Designing a helical minibinder against a cupin domain

The chemical problem here is to cover a stretch of beta strands rich in aliphatic and aromatic side chains while also accommodating the polar and charged groups around it. The target is a cupin type-2 domain-containing protein from Candidatus Jidaibacter acanthamoeba, and the binder has 68 residues in three helices. All structures and changes in binding described here come from computer prediction, not from laboratory measurement.

Target sequence, possibly one domain of the protein: MMIVKRLENQEFKYEYGCLFRRLMPWEGTAKTSWGSGWVKLAPGEFTTPHNHSMSEIFIIISGQGTMTIGSDYTEVGKGDLIFIDANKTHHIRNTNANELLEVICIWWNN

Starting binder: MTSEERFKAAVEAMLEQLELSDEDKEFVRESMQKLLEVLEGGDDDTAAAAAIVVAADLYEVLSSRSRQ

Each candidate carries one or two binder mutations and is compared with the reference, the best design so far. Mutations carry forward only when a candidate becomes the reference.

Candidate 1. What does L62F, in helix 3, do? Prediction: The modelled interaction gets weaker. L62 rests against the target's W34, whereas the phenylalanine version cannot be placed on the target with confidence. A rigid ring may fit this spot less well than leucine does.

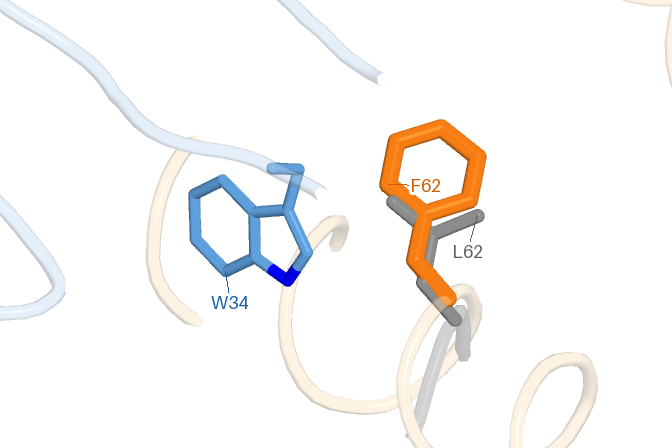
L62F overlaid on the reference pose near the target's W34, with the old side chain gray, the new one orange and target residues blue. Only one of the repeated predictions is pictured each time, with dashes for its possible hydrogen bonds; some don't hold up in repeat predictions, and the text doesn't count them.

Candidate 2. How does V38A, in helix 2, fare? Prediction: The modelled interaction is about the same. Neither valine nor alanine makes a lasting contact with the target, which probably explains why losing two methyl groups matters so little.

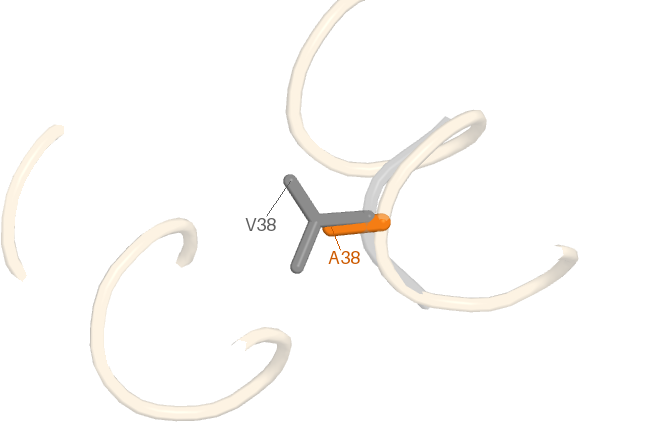
V38A, with no target residue near enough to draw.

Candidate 3. What follows from A55H, in helix 3? Prediction: The result is a weaker modelled interaction. A55 only grazes the target's W34, S36 and I106, and with histidine no reliable binding arrangement emerges. The gap there may be too small for a polar ring.

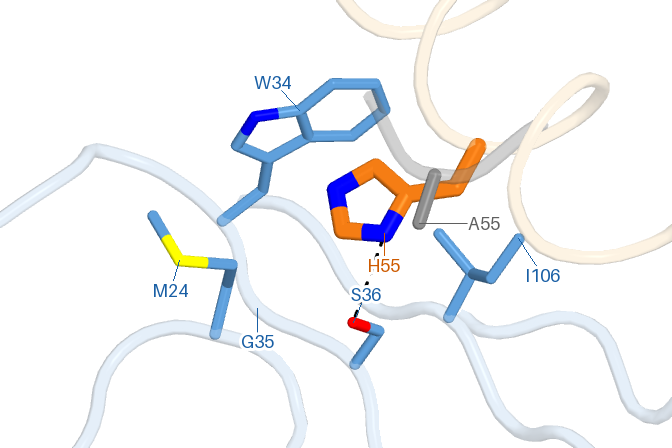
A55H among the target's M24, W34, G35, S36 and I106.

Candidate 4. What happens with S3K, at the start of helix 1? Prediction: The modelled interaction gets stronger, and this candidate becomes the reference. Serine hardly reaches the target's K78, G79 and D80. Lysine hydrogen-bonds to the backbone of K78 and lies against G79, so its extra length seems to bring a hydrogen-bond donor within range.

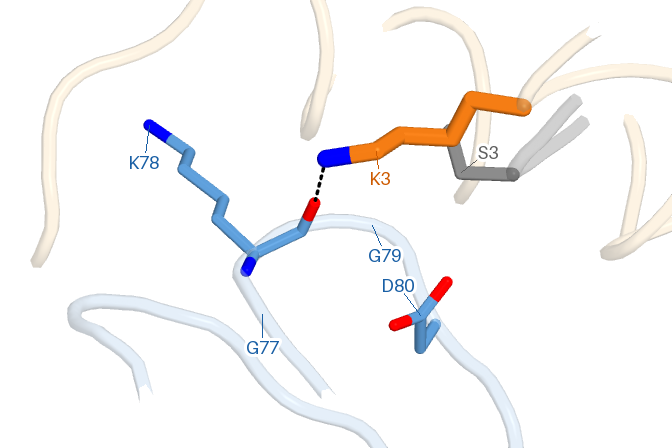
S3K beside the target's G77, K78, G79 and D80.

Candidate 5. What is the effect of A47I, in helix 3? Prediction: It weakens the modelled interaction. Isoleucine keeps alanine's contact with the target's I61 and also reaches K78, but the binder's L39 loses touch with I61. The larger side chain appears to displace existing packing.

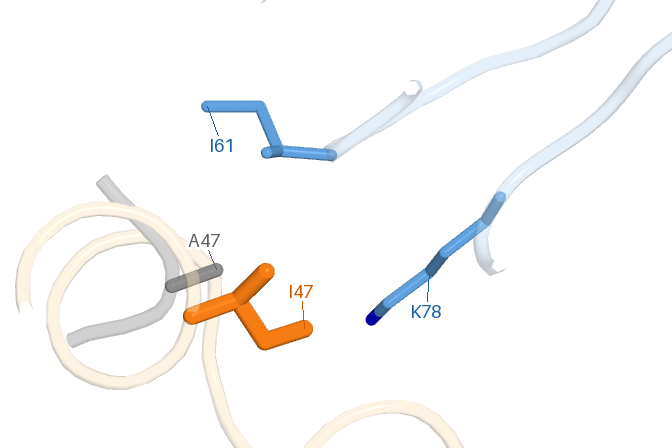
A47I with the target's I61 and K78.

Candidate 6. Where does A49R, in helix 3, lead? Prediction: Little changes in the modelled interaction. Arginine settles against the target's L7, which alanine only brushes. This contact is probably too peripheral to matter much.

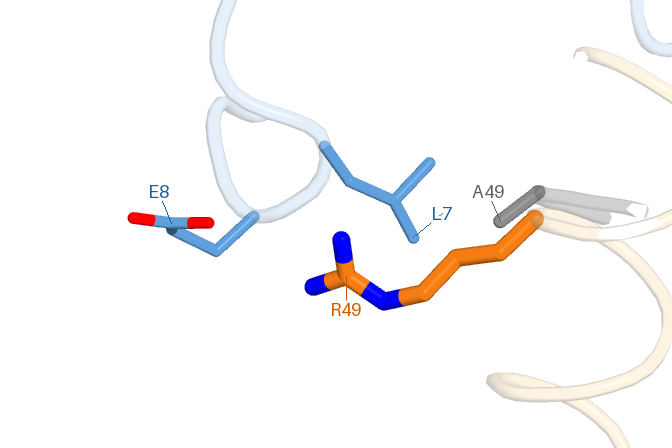
A49R near the target's L7 and E8.

Candidate 7. How do F7Q in helix 1 and D44I in helix 3 fare together? Prediction: The modelled interaction weakens. Q7 keeps phenylalanine's contact with the target's L81 and adds a hydrogen bond to the G79 backbone. I44 touches the target's I61, S62 and E102, removing a like-charge pairing with E102 but also aspartate's hydrogen bond to S62. Other contacts shift, with the binder's Q17 gaining a hydrogen bond to W108 and its A55 leaving I106. Losing either the aromatic ring or the S62 bond could be responsible.

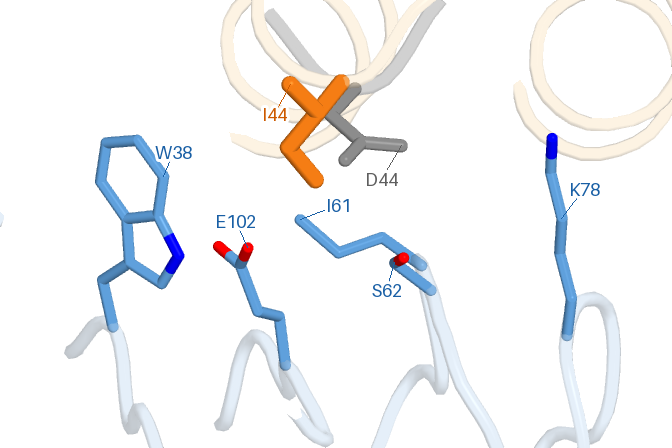
D44I with the target's W38, I61, S62, K78 and E102.

Candidate 8. What does L58A, in helix 3, do? Prediction: The modelled interaction gets much weaker. L58 sits against the target's I106, and the alanine version finds no dependable position on the target. Shortening the side chain likely removes important hydrophobic packing.

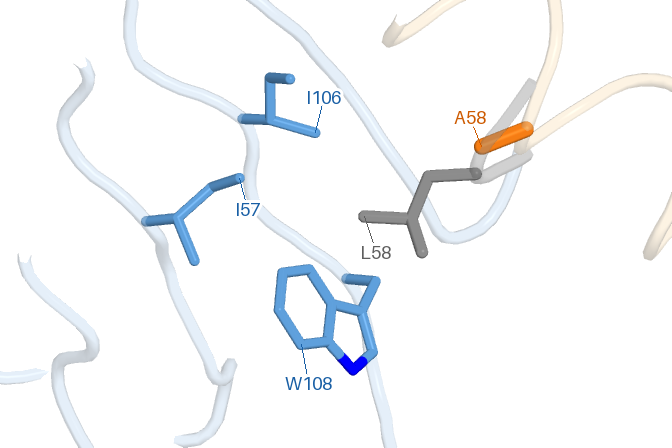
L58A overlaid on the reference pose, with the target's I57, I106 and W108.

Candidate 9. What comes of A10V in helix 1 with Y59E in helix 3? Prediction: The pair leaves the modelled interaction roughly unchanged. V10 touches the target's F83 as well as L81, and E59 leans on the target's W34 as tyrosine does. The binder's Q17 gains a hydrogen bond to W108, and its I52 reaches L7. The tyrosine ring seems dispensable, although the two mutations could offset each other.

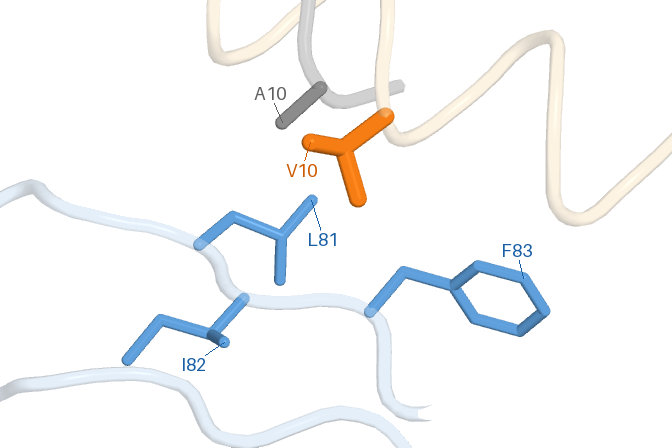
A10V beside the target's L81, I82 and F83.

Candidate 10. What happens with Q17N, in helix 1? Prediction: A stronger modelled interaction makes this the new reference. Glutamine touches the target's F83 and hydrogen-bonds to D85. Asparagine keeps the F83 contact, adds packing against W108 and trades the D85 bond for hydrogen bonds to S55, W108 and N110. Being one carbon shorter apparently centres its polar end among these partners.

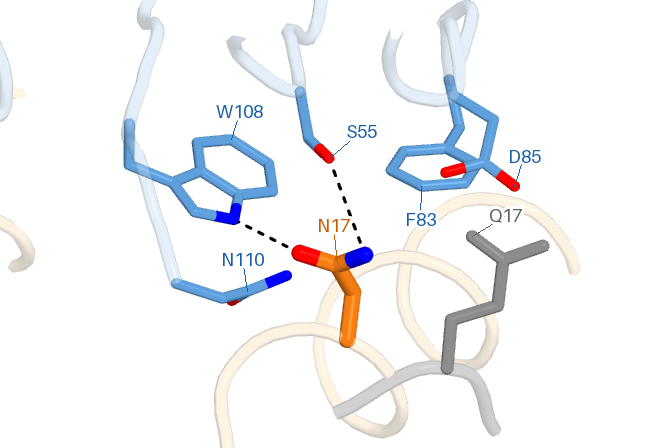
Q17N among the target's S55, F83, D85, W108 and N110.

Candidate 11. What follows from K3E in helix 1 with I52V in helix 3? Prediction: Together they greatly weaken the modelled interaction. In the reference, K3 bonds to the backbone of the target's K78, and I52 meets the target's L23. The candidate's placement is too uncertain to assign contacts. Glutamate cannot donate lysine's hydrogen bond and may repel the target's nearby D80, while valine has less reach, so either mutation could be the cause.

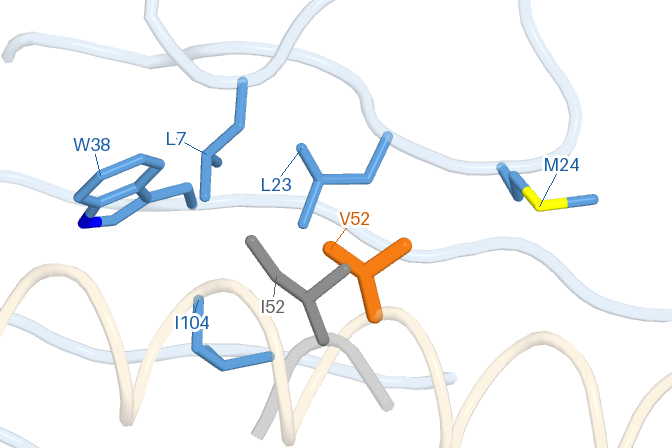
I52V with the target's L7, L23, M24, W38 and I104.

Candidate 12. How does N17D, in helix 1, fare? Prediction: The modelled interaction strengthens, and the reference now carries D17. Aspartate keeps the F83 contact and the hydrogen bonds to the target's S55, W108 and N110, and adds a backbone hydrogen bond with N110. It also loses packing against W108 and brings a negative charge close to the target's D85. The added bond may outweigh these costs, but the contacts do not show that the charge itself helps.

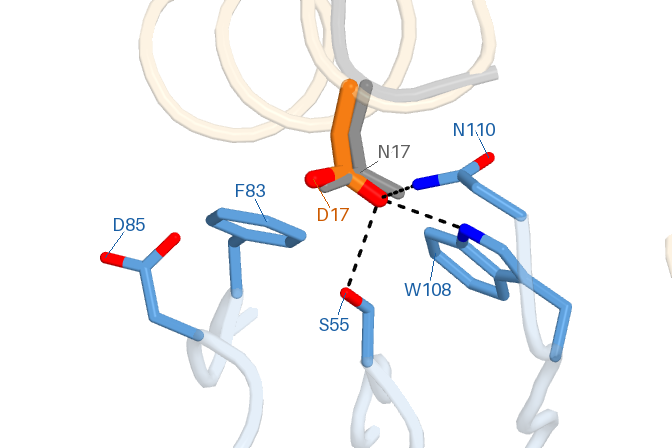
N17D among the target's S55, F83, D85, W108 and N110.

Candidate 13. What is the effect of A10L, in helix 1? Prediction: The modelled interaction is far weaker. Leucine touches the target's L81 just as alanine does, but the binder's neighbouring V11 loses its own L81 contact. Leucine may hold the helix away from the strand, though one lost contact hardly explains so large a drop.

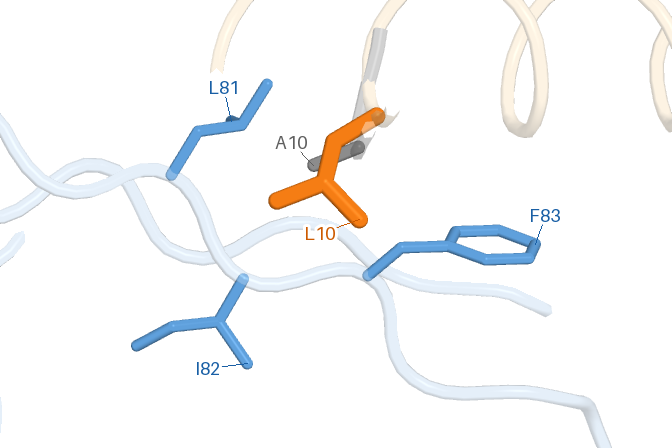
A10L beside the target's L81, I82 and F83.

Candidate 14. What do D44Y and A55V, both in helix 3, do together? Prediction: They make the modelled interaction much weaker. In the reference, D44 hydrogen-bonds to the target's S62 and forms a salt bridge with K78, while A55 rests on I106. The candidate adopts a different pose, in which neither new side chain keeps a steady target contact. Lost polar bonds, crowding at position 55 or both may be involved.

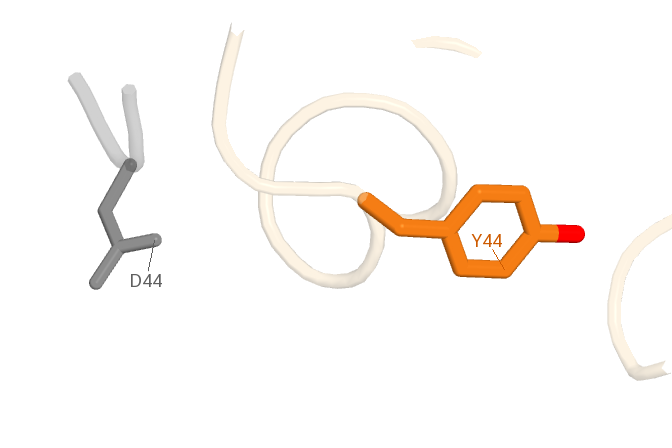
D44Y with the two binders superimposed and no target residue near enough to draw.

Candidate 15. Where does A10V, in helix 1, lead on its own? Prediction: The modelled interaction holds about level. Valine extends alanine's contact with the target's L81 to I82 and F83. Meanwhile the binder loses the R6 salt bridge to D80, V11's contact with L81 and A13's with F83, so gains and losses plausibly cancel.

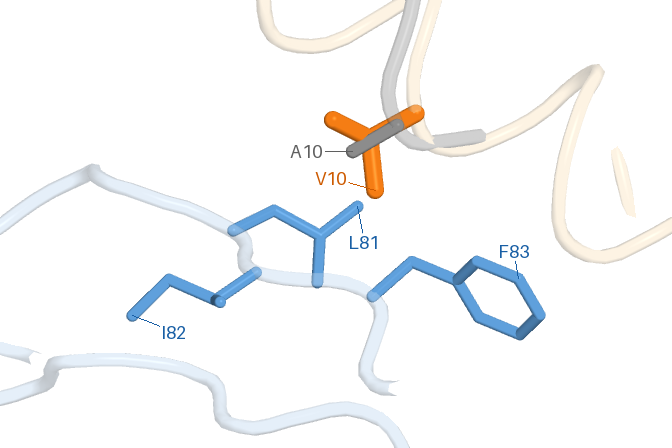
A10V with the target's L81, I82 and F83.

Candidate 16. What happens with F7W, in helix 1? Prediction: No clear change appears in the modelled interaction. Tryptophan covers the target's G79 and D80 in addition to L81, but the binder's V11, A47 and A51 lose their contacts with L81, I61 and I59, respectively. The larger ring seems to redistribute packing without improving it.

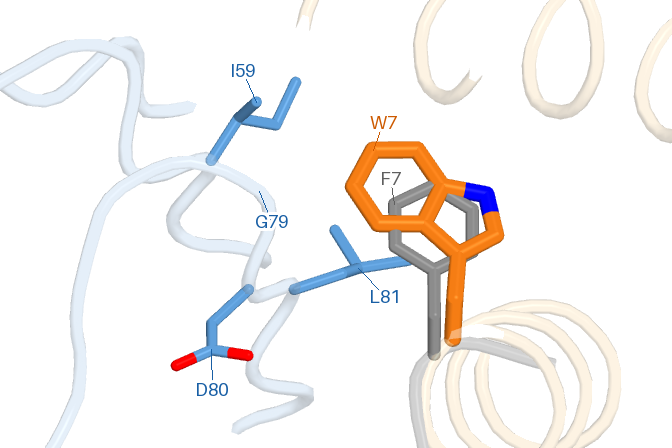
F7W near the target's I59, G79, D80 and L81.

Candidate 17. What comes of L18M in helix 1 with Y59G in helix 3? Prediction: The modelled interaction gets stronger, and both mutations enter the reference. M18 lies against the target's W108, as leucine does. G59 replaces tyrosine's packing on the target's W34 with a backbone hydrogen bond to it. The binder's S63 also gains a hydrogen bond to W34, and its L62 reaches W108. Removing the side chain may let helix 3 approach more closely, but methionine could contribute too.

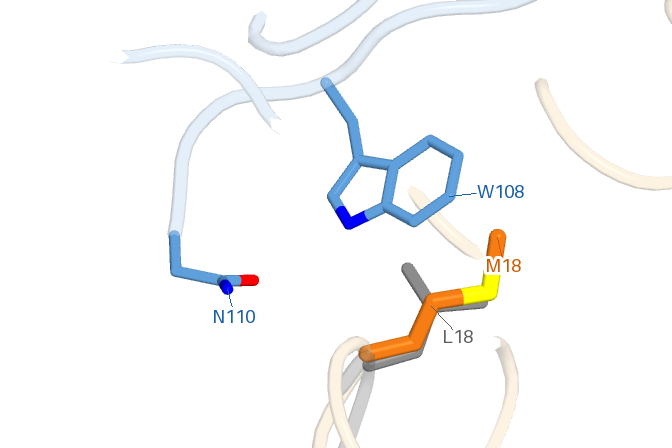
L18M with the target's W108 and N110.

Candidate 18. How does G59A, in helix 3, fare? Prediction: The modelled interaction weakens sharply. The binder takes a different pose, and alanine has no lasting target contact in place of glycine's backbone bond to the target's W34. This reference's close fit may leave no room for a methyl group. The need for glycine seems to depend on context, since tyrosine and glutamate both occupy this position in earlier designs that touch W34.

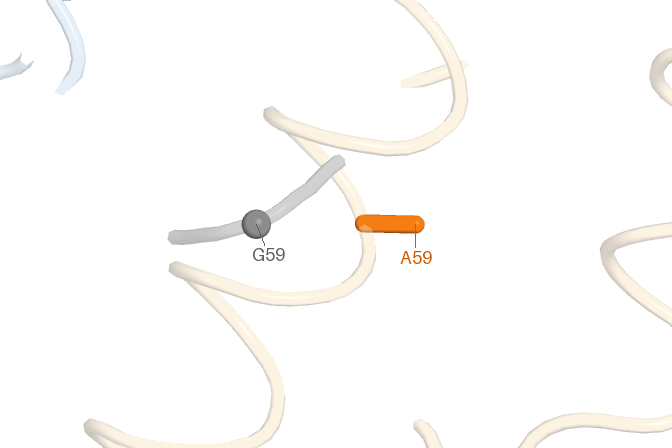
G59A with the two binders superimposed and no target residue near enough to draw.

Candidate 19. What does D17N, in helix 1, do? Prediction: The modelled interaction stays much the same. Asparagine keeps the hydrogen bonds to the target's S55, W108 and N110, and regains packing on W108. This time it also has the backbone bond with N110, which suggests that the bonding pattern matters more than the charge.

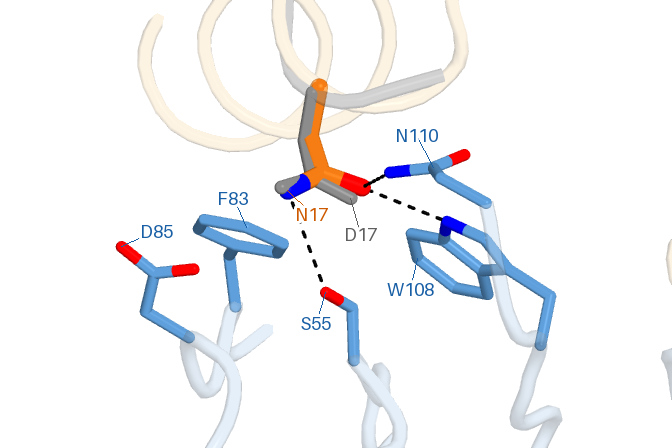
D17N among the target's S55, F83, D85, W108 and N110.

The best design overall is candidate 17, which differs from the start by S3K, Q17D, L18M and Y59G. Its interface is predicted with confidence, and its modelled interaction is far stronger than the starting binder's.

Final binder: MTKEERFKAAVEAMLEDMELSDEDKEFVRESMQKLLEVLEGGDDDTAAAAAIVVAADLGEVLSSRSRQ

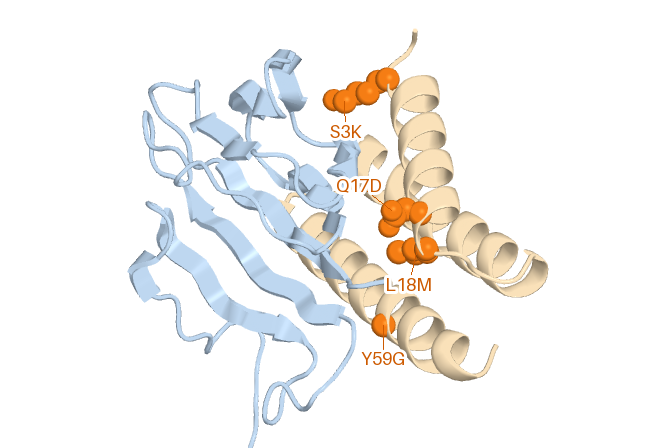
The final complex, with the target pale blue, the binder pale orange and side chains that differ from the start as orange spheres.

What does this target want from a binder? The predictions favor a closely fitted hydrophobic centre. Binder residues F7, A10 and V11 cover the target's L81, M14 and M18 meet W108, L35 lies on I59, and I52 sits against L23 and W38. Leucine is preferred to alanine at binder position 58, against I106, and to phenylalanine at 62, against W34. Small side chains suit binder positions 10, 47 and 55, although valine is tolerated at 10.

Around that centre, the predictions favor polar groups with suitable reach: lysine at binder position 3 for the target's K78 backbone, and aspartate or asparagine at 17 for S55, W108 and N110. Aspartate at 44, facing S62 and K78, looks worth keeping, though it is only ever replaced alongside another mutation. In the final arrangement, position 59 calls for glycine, whose backbone bonds to the target's W34. The changes to avoid are added bulk at the tight positions and a shortened L58, since the extra contacts of a larger side chain often come at the expense of its neighbours'.